Interviewer: What surface does this nanobody cover? The target is a PTS EIIA type-2 domain-containing protein from Propionispora sp. 2/2-37.

Target sequence: MQAKRLPFMPYNIESFRFYGPLNLENEQCYNAVRVKTKGDTPMDITAIINTGTILFDLPAQSKVEAITQLAGCLQKNGIITNRNSFVADVLDREKKFSTAIGFGLAIPHAKSSCVLRPAIAVGKLARAINYSDAKGEEEWVNILFLIAVSEESNNEHIAILSQLSRKFMDESFRQRLTQAQNPDEMLQCLQGL

Starting nanobody: QVQLVESGGGLVQAGGSLRLSCAASGNLSSLRPYGWYRQTPGSQRELVATILILAIIGAGNTNYVDSVKGRFTISGDNAKNTVYLQMSSLKPEDTAVYYCNLKMGSRGTPEEYYYWGQGTQVTVSS

The predicted pose of the binder on its target:
């Protein structure tokens, strides 16, 4: 397979930056080097997304506003029982590791007792927001995938995150996400590869 | 802004083992699709193994080309920002320069960048 032409960053800077800002205190990161999920059937992520939880032109101006607006959508759709409790759980998770993944995308998520069934709320922002909490850092996000799983679930969030991450590696998929203009188009993009 | 440094190559007899390392530094994202590639003189780089690391859960999906399945294992260590290729049951056909590759997303757009290390030589003698 011949790779497409890619920019190669000219970075022969000898100053090695120690890269420790990804929450070195997260014990899960210390223990998880290689994960194989036994018996996994590829999860059909379209079974946990519907047009009622896909929002366009969200007016949020911050990470907290965006997550809160999407959680409100989940509550309105009967997926979570308490918006503020779920948002708190998501933001606690965000403190451990930022869920921005590049490409203008973020995958905020939580296991929460407020969640009645697994679901994803998708938000395409009216304007990109800076998702980084660190001073001097920028991580611009245009589209959020807010992932909700119940406290009782057993690694279900790992399966969802893994499947989405694989789809996000496809450049044409990312382009179609960016080009989608309404929830039906977004859902079609998520159903197709 | 991202630098990859491979190490661990060398000379080994057929049937032997080596462990390659790829240390990443710079502004790394939470989603880190690494690949190991290899190249012999006169040929294009060929894929060997990939690991898609999602650092926020400490998990990674792995894939291998058929010629190395069961012999090579790719893994990662998020605390060290390092990916490994454990090579076992080495054959003379595995002789090549091995390169580490990382795909990174542009911040704020759907575009991507690839970063390459300088490579490490693996030589398997009969």
């Amino acid at each position: 397979m011949q790779a497409k032409r890619l920019p190669f960053m000219p970075y022969n800077i000898e100053s090695f930056r120690f890269y420790g800002p990804l929450n070195l205190e997260n014990e899960q990161c210390y223990n998880a080097v290689r994960v194989k999920t036994k018996g996994d059937t590829p999860m059909d992520i379209t079974a946990i997304i519907n047009t009622g939880t896909i929002l366009f032109d969200l007016p949020a101006q911050s990470k907290v506003e965006a997550i809160t607006q999407l959680a409100g959508c989940l509550q309105k759709n009967g997926i979570i029982t308490n918006r503020n409790s779920f948002v708190a759980d998501v933001l606690d998770r965000e403190k451990k590791f930022s869920t921005a993944i590049g490409f203008g995308l973020a995958i905020p998520h939580a296991k929460s007792s407020c969640v009645l069934r697994p679901a994803i709320a998708v938000g395409k922002l009216a304007r990109a927001i800076n998702y980084s909490d660190a001073k001097g850092e920028e991580e611009w996000v245009n589209i959020l995938f807010l992932i909700a799983v119940s406290e009782e679930s057993n690694n279900e969030h790992i399966a969802i995150l893994s499947q989405l991450s694989r789809k996000f590696m496809d450049e044409s998929f990312r382009q179609r996400l960016t080009q989608a203009q309404n929830p039906d188009e977004m859902l079609q993009c998520l159903q197709g590869l | 802004q991202v630098q990859l440094v491979e190490s661990g190559g060398g000379l080994v007899q057929a049937g032997g083992s080596l462990r390659l390392s790829c240390a990443a530094s710079g502004n790394l994202s939470s989603l880190r699709p690494y690949g190991w590639y290899r190249q012999t003189p006169g040929s294009q780089r060929e894929l060997v193994a990939t690991i898609l690391i999602l650092a926020i859960i400490g998990a990674g999906n792995t894939n291998y080309v058929d010629s190395v399945k069961g012999r090579f294992t790719i893994s990662g260590d998020n605390a060290k920002n390092t990916v490994y290729l454990q090579m076992s049951s080495l054959k003379p056909e595995d002789t090549a320069v091995y390169y580490c590759n990382l795909k990174m997303g542009s911040r704020g757009t759907p575009e991507e960048y690839y970063y390459w290390g300088q490579g490490t030589q693996v030589t398997v003698s009969s």

Designer: It covers a largely hydrophobic patch running from the target's loop around I101 and F103 to the helical stretch bearing L161 and M169, with charged E139 and R174 at the edges. Numbering is sequential along each chain, not by an antibody scheme. The structures are models, so every effect on binding is a prediction rather than a measurement.

Interviewer: Take G26T with S29L, in the binder's CDR1. G26 has no lasting contact, and S29 grazes target I101.

Designer: Predicted affinity falls sharply. No reliable binding geometry emerges, so the new contacts are unknown. Either mutation could disturb the loop's shape.

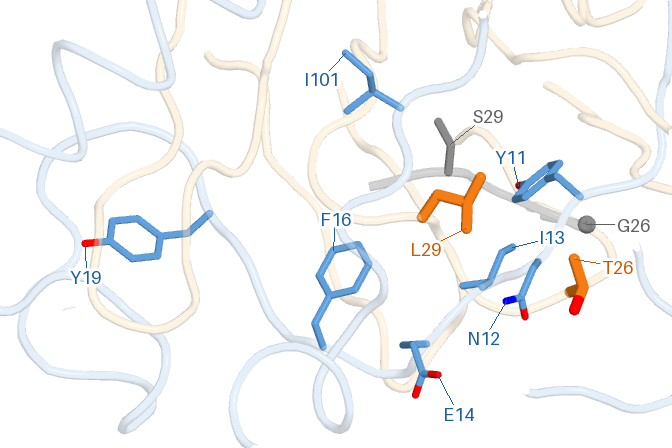
S29L and G26T with target residues including Y11, I13 and I101, with old side chains gray, new ones orange and the target's residues blue. Throughout, dashed lines are the polar contacts of just the one model drawn; some don't hold up in repeat predictions, and the text doesn't count them.

Interviewer: What about G58S in CDR2 with P110Y in CDR3? G58 is free of the target, while P110 rests against target R174 and Q175 and hydrogen-bonds to R174 through its backbone.

Designer: Predicted affinity is about level, and the starting design remains the incumbent, the best so far. S58 stays unengaged and Y110 lies against target T178. The binder shifts, gaining hydrogen bonds from S29 and S30 to target E137 but losing L31's packing. The gains and losses may cancel.

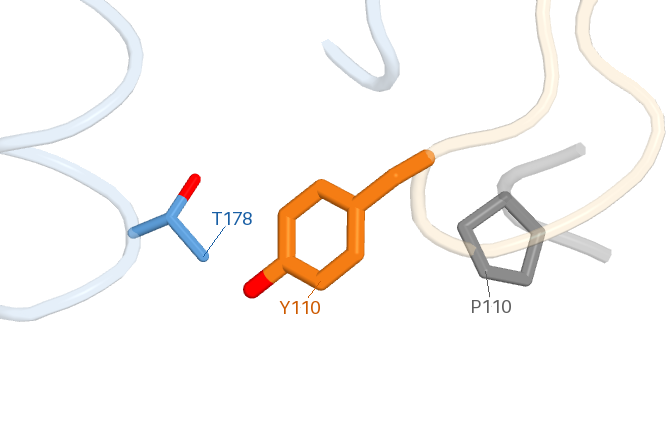
P110Y with target T178.

Interviewer: And G105F? This CDR3 glycine brushes target G102 and F103.

Designer: It is predicted to bind more weakly, and its placement is uncertain. The loop may need glycine's flexibility, or lack room for a ring.

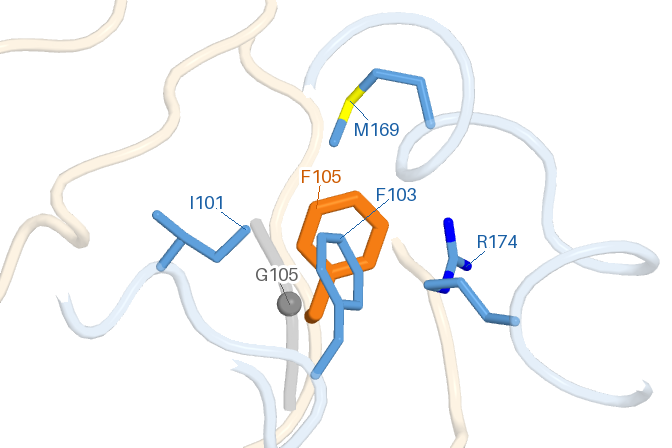
G105F with target I101, F103, M169 and R174.

Interviewer: Consider L31H in CDR1 with L52W in CDR2. Both leucines touch target S165 and M169; L31 also meets I101, and L52 meets R166.

Designer: The modelled interaction gets much weaker, with no dependable arrangement. A polar histidine and a bulky tryptophan could each fit this hydrophobic surface poorly, but their effects can't be separated.

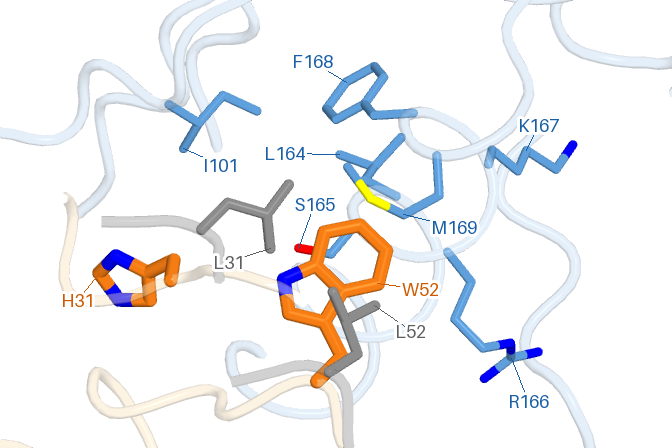
L31H and L52W with target I101, S165, R166 and M169.

Interviewer: How does G26Q with L52M fare? Binder G26 is unengaged, and L52 lies against target S165, R166 and M169.

Designer: It underperforms in silico, and the complex is too uncertain to read. Methionine keeps the hydrophobicity but loses leucine's branched shape, which may matter. So may losing the glycine.

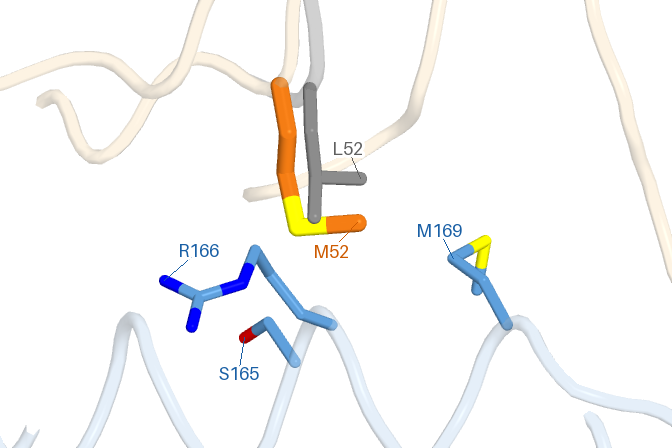
L52M with target S165, R166 and M169.

Interviewer: Suppose S29L comes with E112Q. Binder S29 skims target I101. E112, in CDR3, contacts target F103 and forms a salt bridge with R174, though it is also near the like-charged E171.

Designer: Predicted affinity is far lower, with no trustworthy placement. A neutral glutamine can't keep the salt bridge, a plausible cost. But S29L was in another heavy loss, so it could be responsible.

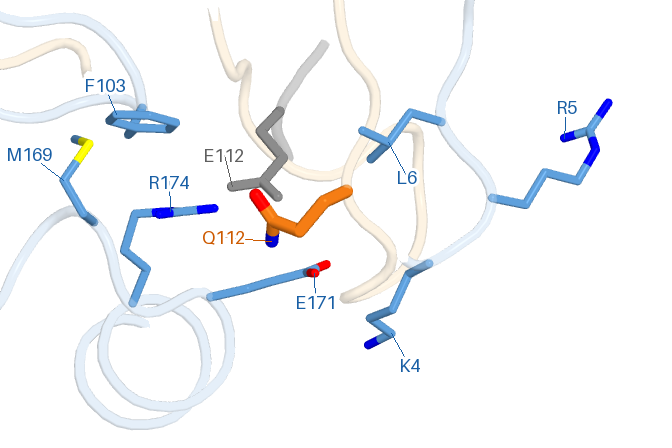
E112Q with target F103, E171 and R174.

Interviewer: What does R107K do? The CDR3 arginine leans on target E139 and forms a salt bridge with it.

Designer: Predicted affinity rises, and this design becomes the incumbent. Lysine keeps both interactions, while the binder moves and P110 loses touch with target Q175. The gain belongs to this mutation, though the contacts don't explain it.

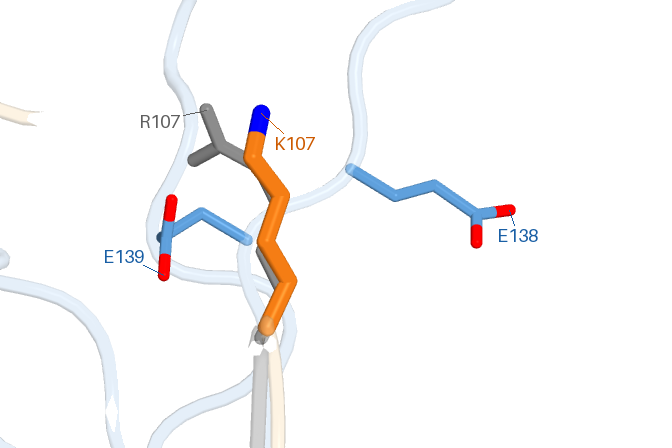
R107K with target E138 and E139.

Interviewer: On that background, take G58D with P110T. Binder G58 has no regular partner, and P110's backbone hydrogen-bonds to target R174.

Designer: This design is predicted to bind more weakly than the incumbent. D58 finds no partner, and T110 keeps the hydrogen bond while packing against target R174 and Q175. After a shift, binder I56 gains target H109 and L52 loses R166. The added contacts may not make up for losing proline's rigidity.

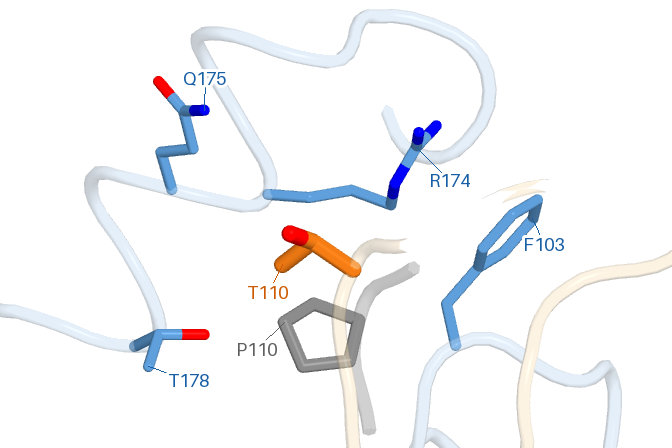
P110T with target F103, R174, Q175 and T178.

Interviewer: What about G108S with E111W, both in CDR3? G108's backbone hydrogen-bonds to target N142, and E111 lightly touches target R5 and F103.

Designer: Predicted affinity drops steeply, and the model settles on no clear complex. Putting a large ring in place of an acid near an arginine could be costly, as could stiffening the loop.

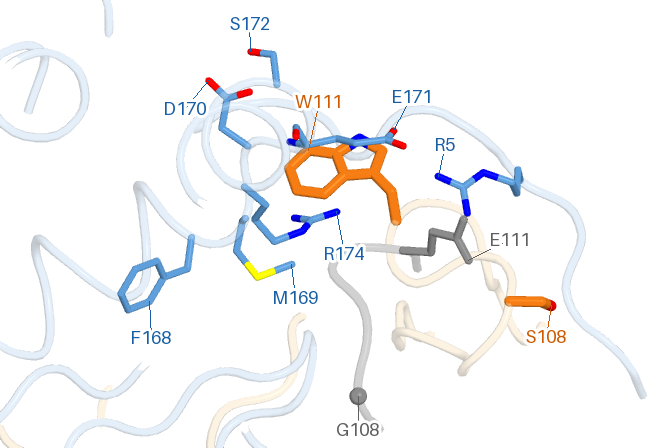
E111W and G108S with target residues including R5, M169, E171 and R174.

Interviewer: And M104F with Y113R, in the same loop? M104 only grazes target F103, and Y113 target A3.

Designer: The design underperforms badly in silico, with no credible geometry. Such faint contacts don't account for that; perhaps these residues support CDR3's own shape.

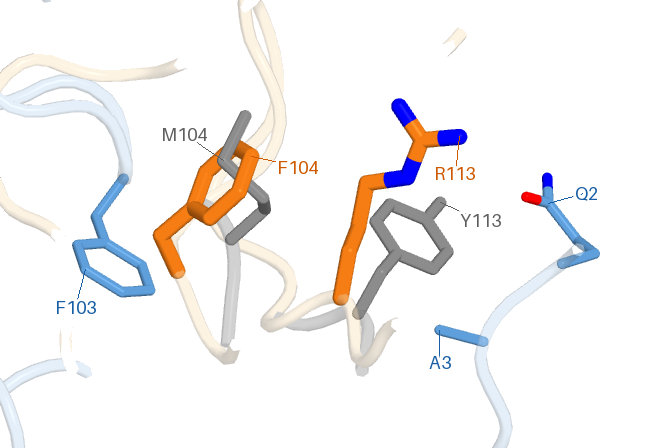
Y113R and M104F with target Q2, A3 and F103.

Interviewer: Take L52M with K107R, which restores the arginine. Binder L52 sits against target R166 and M169, and K107 pairs with target E139.

Designer: Predicted affinity is lower. The binder sits differently, with R107 keeping the salt bridge and M52 only skimming the leucine's partners. Looser packing may contribute, but undoing R107K could be enough by itself.

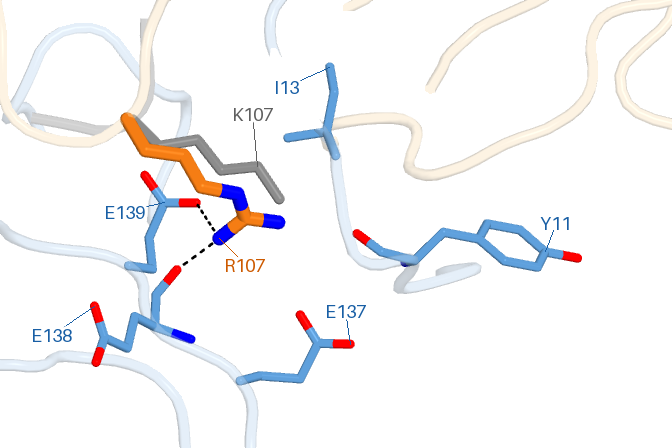
K107R with target E137, E138 and E139.

Interviewer: How about P33L in CDR1 with G58D? Binder P33 touches target M169, and G58 makes no persistent contact.

Designer: The modelled interaction gets much stronger, and both mutations enter the incumbent. L33 still meets M169, and D58 remains unengaged. As the binder shifts, S30 packs against target I101, L31 forms a backbone-to-backbone hydrogen bond with I101, and I56 meets target T99. Replacing proline may let CDR1 settle closer. G58D also appeared in a losing design, which points toward P33L, but neither is seen alone.

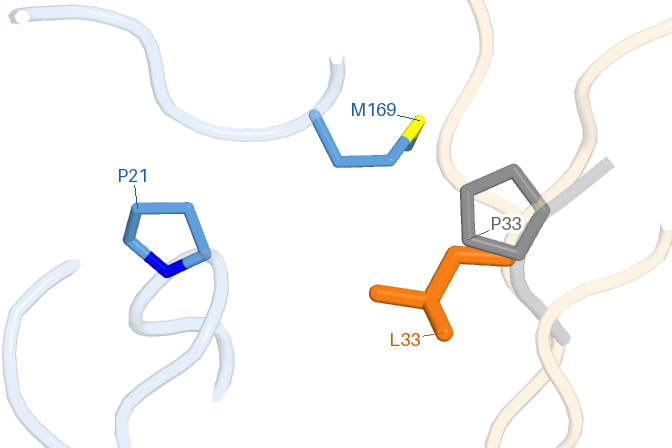
P33L with target P21 and M169.

Interviewer: Consider L31H with S106Q. Binder L31 has that backbone bond and packs against target I101, S165 and M169. S106, in CDR3, bonds backbone to backbone with target F103.

Designer: Predicted affinity is far lower. H31 keeps I101 and S165 but loses M169 and the backbone bond, while Q106 merely brushes F103. Binder L33 loses M169 too, and L52 loses R166. New contacts from binder S30 and L54 apparently can't compensate. Both designs with H31 fare poorly, suggesting that leucine suits this site, though each has another mutation.

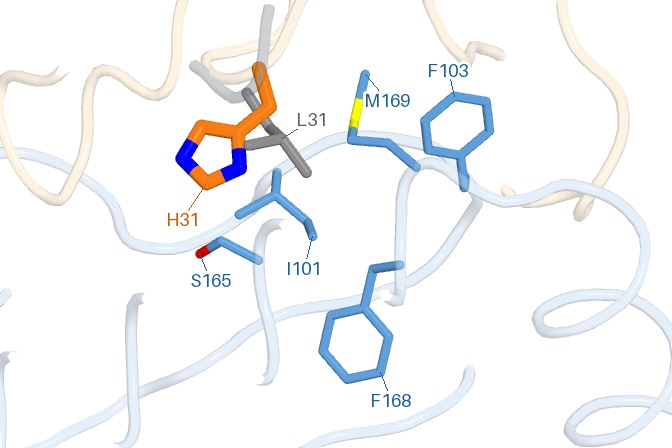
L31H with target I101, F103, S165, F168 and M169.

Interviewer: What happens with T50Y and I57F in CDR2? T50 has no stable contact, and I57 lies against target I158 and L161.

Designer: Predicted affinity is essentially unchanged, so the incumbent stays. Y50 reaches target L22, L24 and Y30, while F57 keeps L161 and trades I158 for H109 and H157. Binder L33 and L47 also pick up target L22 as the complex shifts. The extra contact area brings no evident benefit, for reasons that are unclear.

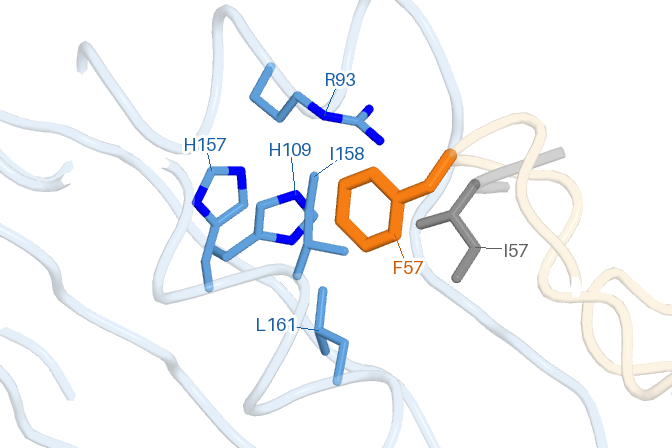
I57F with target R93, H109, H157, I158 and L161.

Interviewer: And S30K in CDR1 with G108R in CDR3? In the incumbent, S30 rests on target I101, and G108 just reaches target W140.

Designer: This design is predicted to bind more tightly and becomes the incumbent. With a shift, K30 lies along target F97, S98 and I101, hydrogen-bonds to the backbone of S98 and A100, and forms a salt bridge with E139. R108 packs against target W140 and pairs with E138. Long, positive side chains seem to suit this acidic loop, though the credit can't be divided.

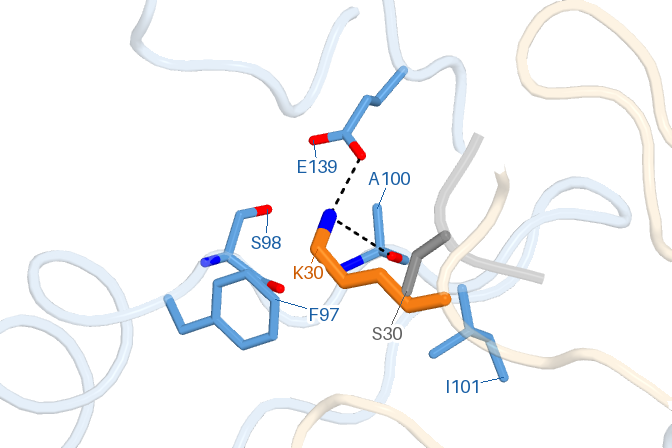
S30K with target F97, S98, A100, I101 and E139.

Interviewer: What about L33G with E112V? Binder L33 contacts target M169, while E112 touches target F103 and bridges to R174, near E171.

Designer: Predicted affinity falls a long way, and no convincing complex forms. Glycine removes a hydrophobic side chain and valine removes the charge needed for the salt bridge; either could explain it.

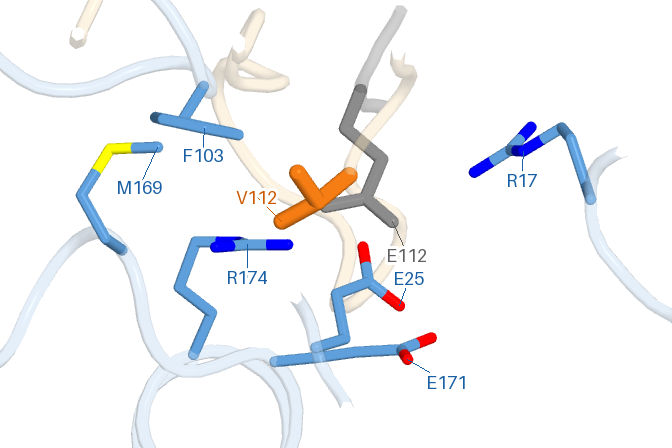
E112V with target F103, M169, E171 and R174.

Interviewer: Which design comes out best overall?

Designer: The one carrying S30K, P33L, G58D, R107K and G108R. Its predicted affinity is far higher than the starting design's, and its interface is modelled with confidence.

Final nanobody: QVQLVESGGGLVQAGGSLRLSCAASGNLSKLRLYGWYRQTPGSQRELVATILILAIIDAGNTNYVDSVKGRFTISGDNAKNTVYLQMSSLKPEDTAVYYCNLKMGSKRTPEEYYYWGQGTQVTVSS

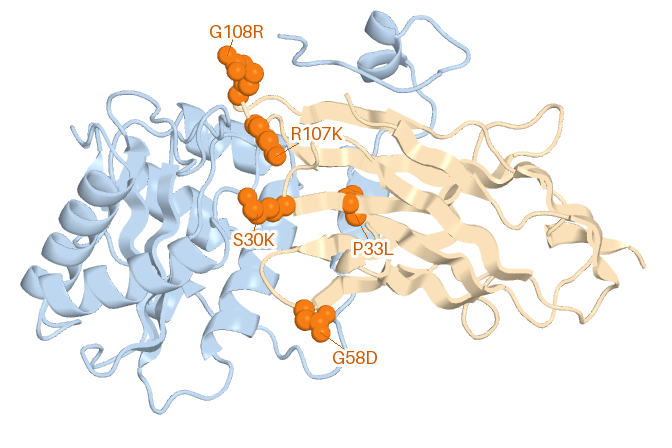
The whole final complex, with the target pale blue, the binder pale orange and side chains that differ from the start as orange spheres.

Interviewer: So what does this target want from a binder?

Designer: The predictions favor an aliphatic center. Binder L31, L33 and L52 gather around target M169, while L54, I56 and I57 cover the patch formed by target F97, I107, I158 and L161. Backbone hydrogen bonds join binder L31 to target I101, and binder S106 to target F103.

At the edges, they favor complementary charges: binder K30 and R108 against target E139 and E138, and binder E111 and E112 against target K4 and R174. Lysine is preferred to arginine at binder position 107, although in the final model it makes a backbone bond with target W140 instead of its earlier salt bridge.

They disfavor a ring at binder G105. They also caution against histidine at 31, leucine at 29, and replacing G26, L52, E111 or E112, though that evidence comes from paired mutations. Extra aromatic bulk at binder positions 50, 57 and 110 brings no predicted gain in the pairings seen.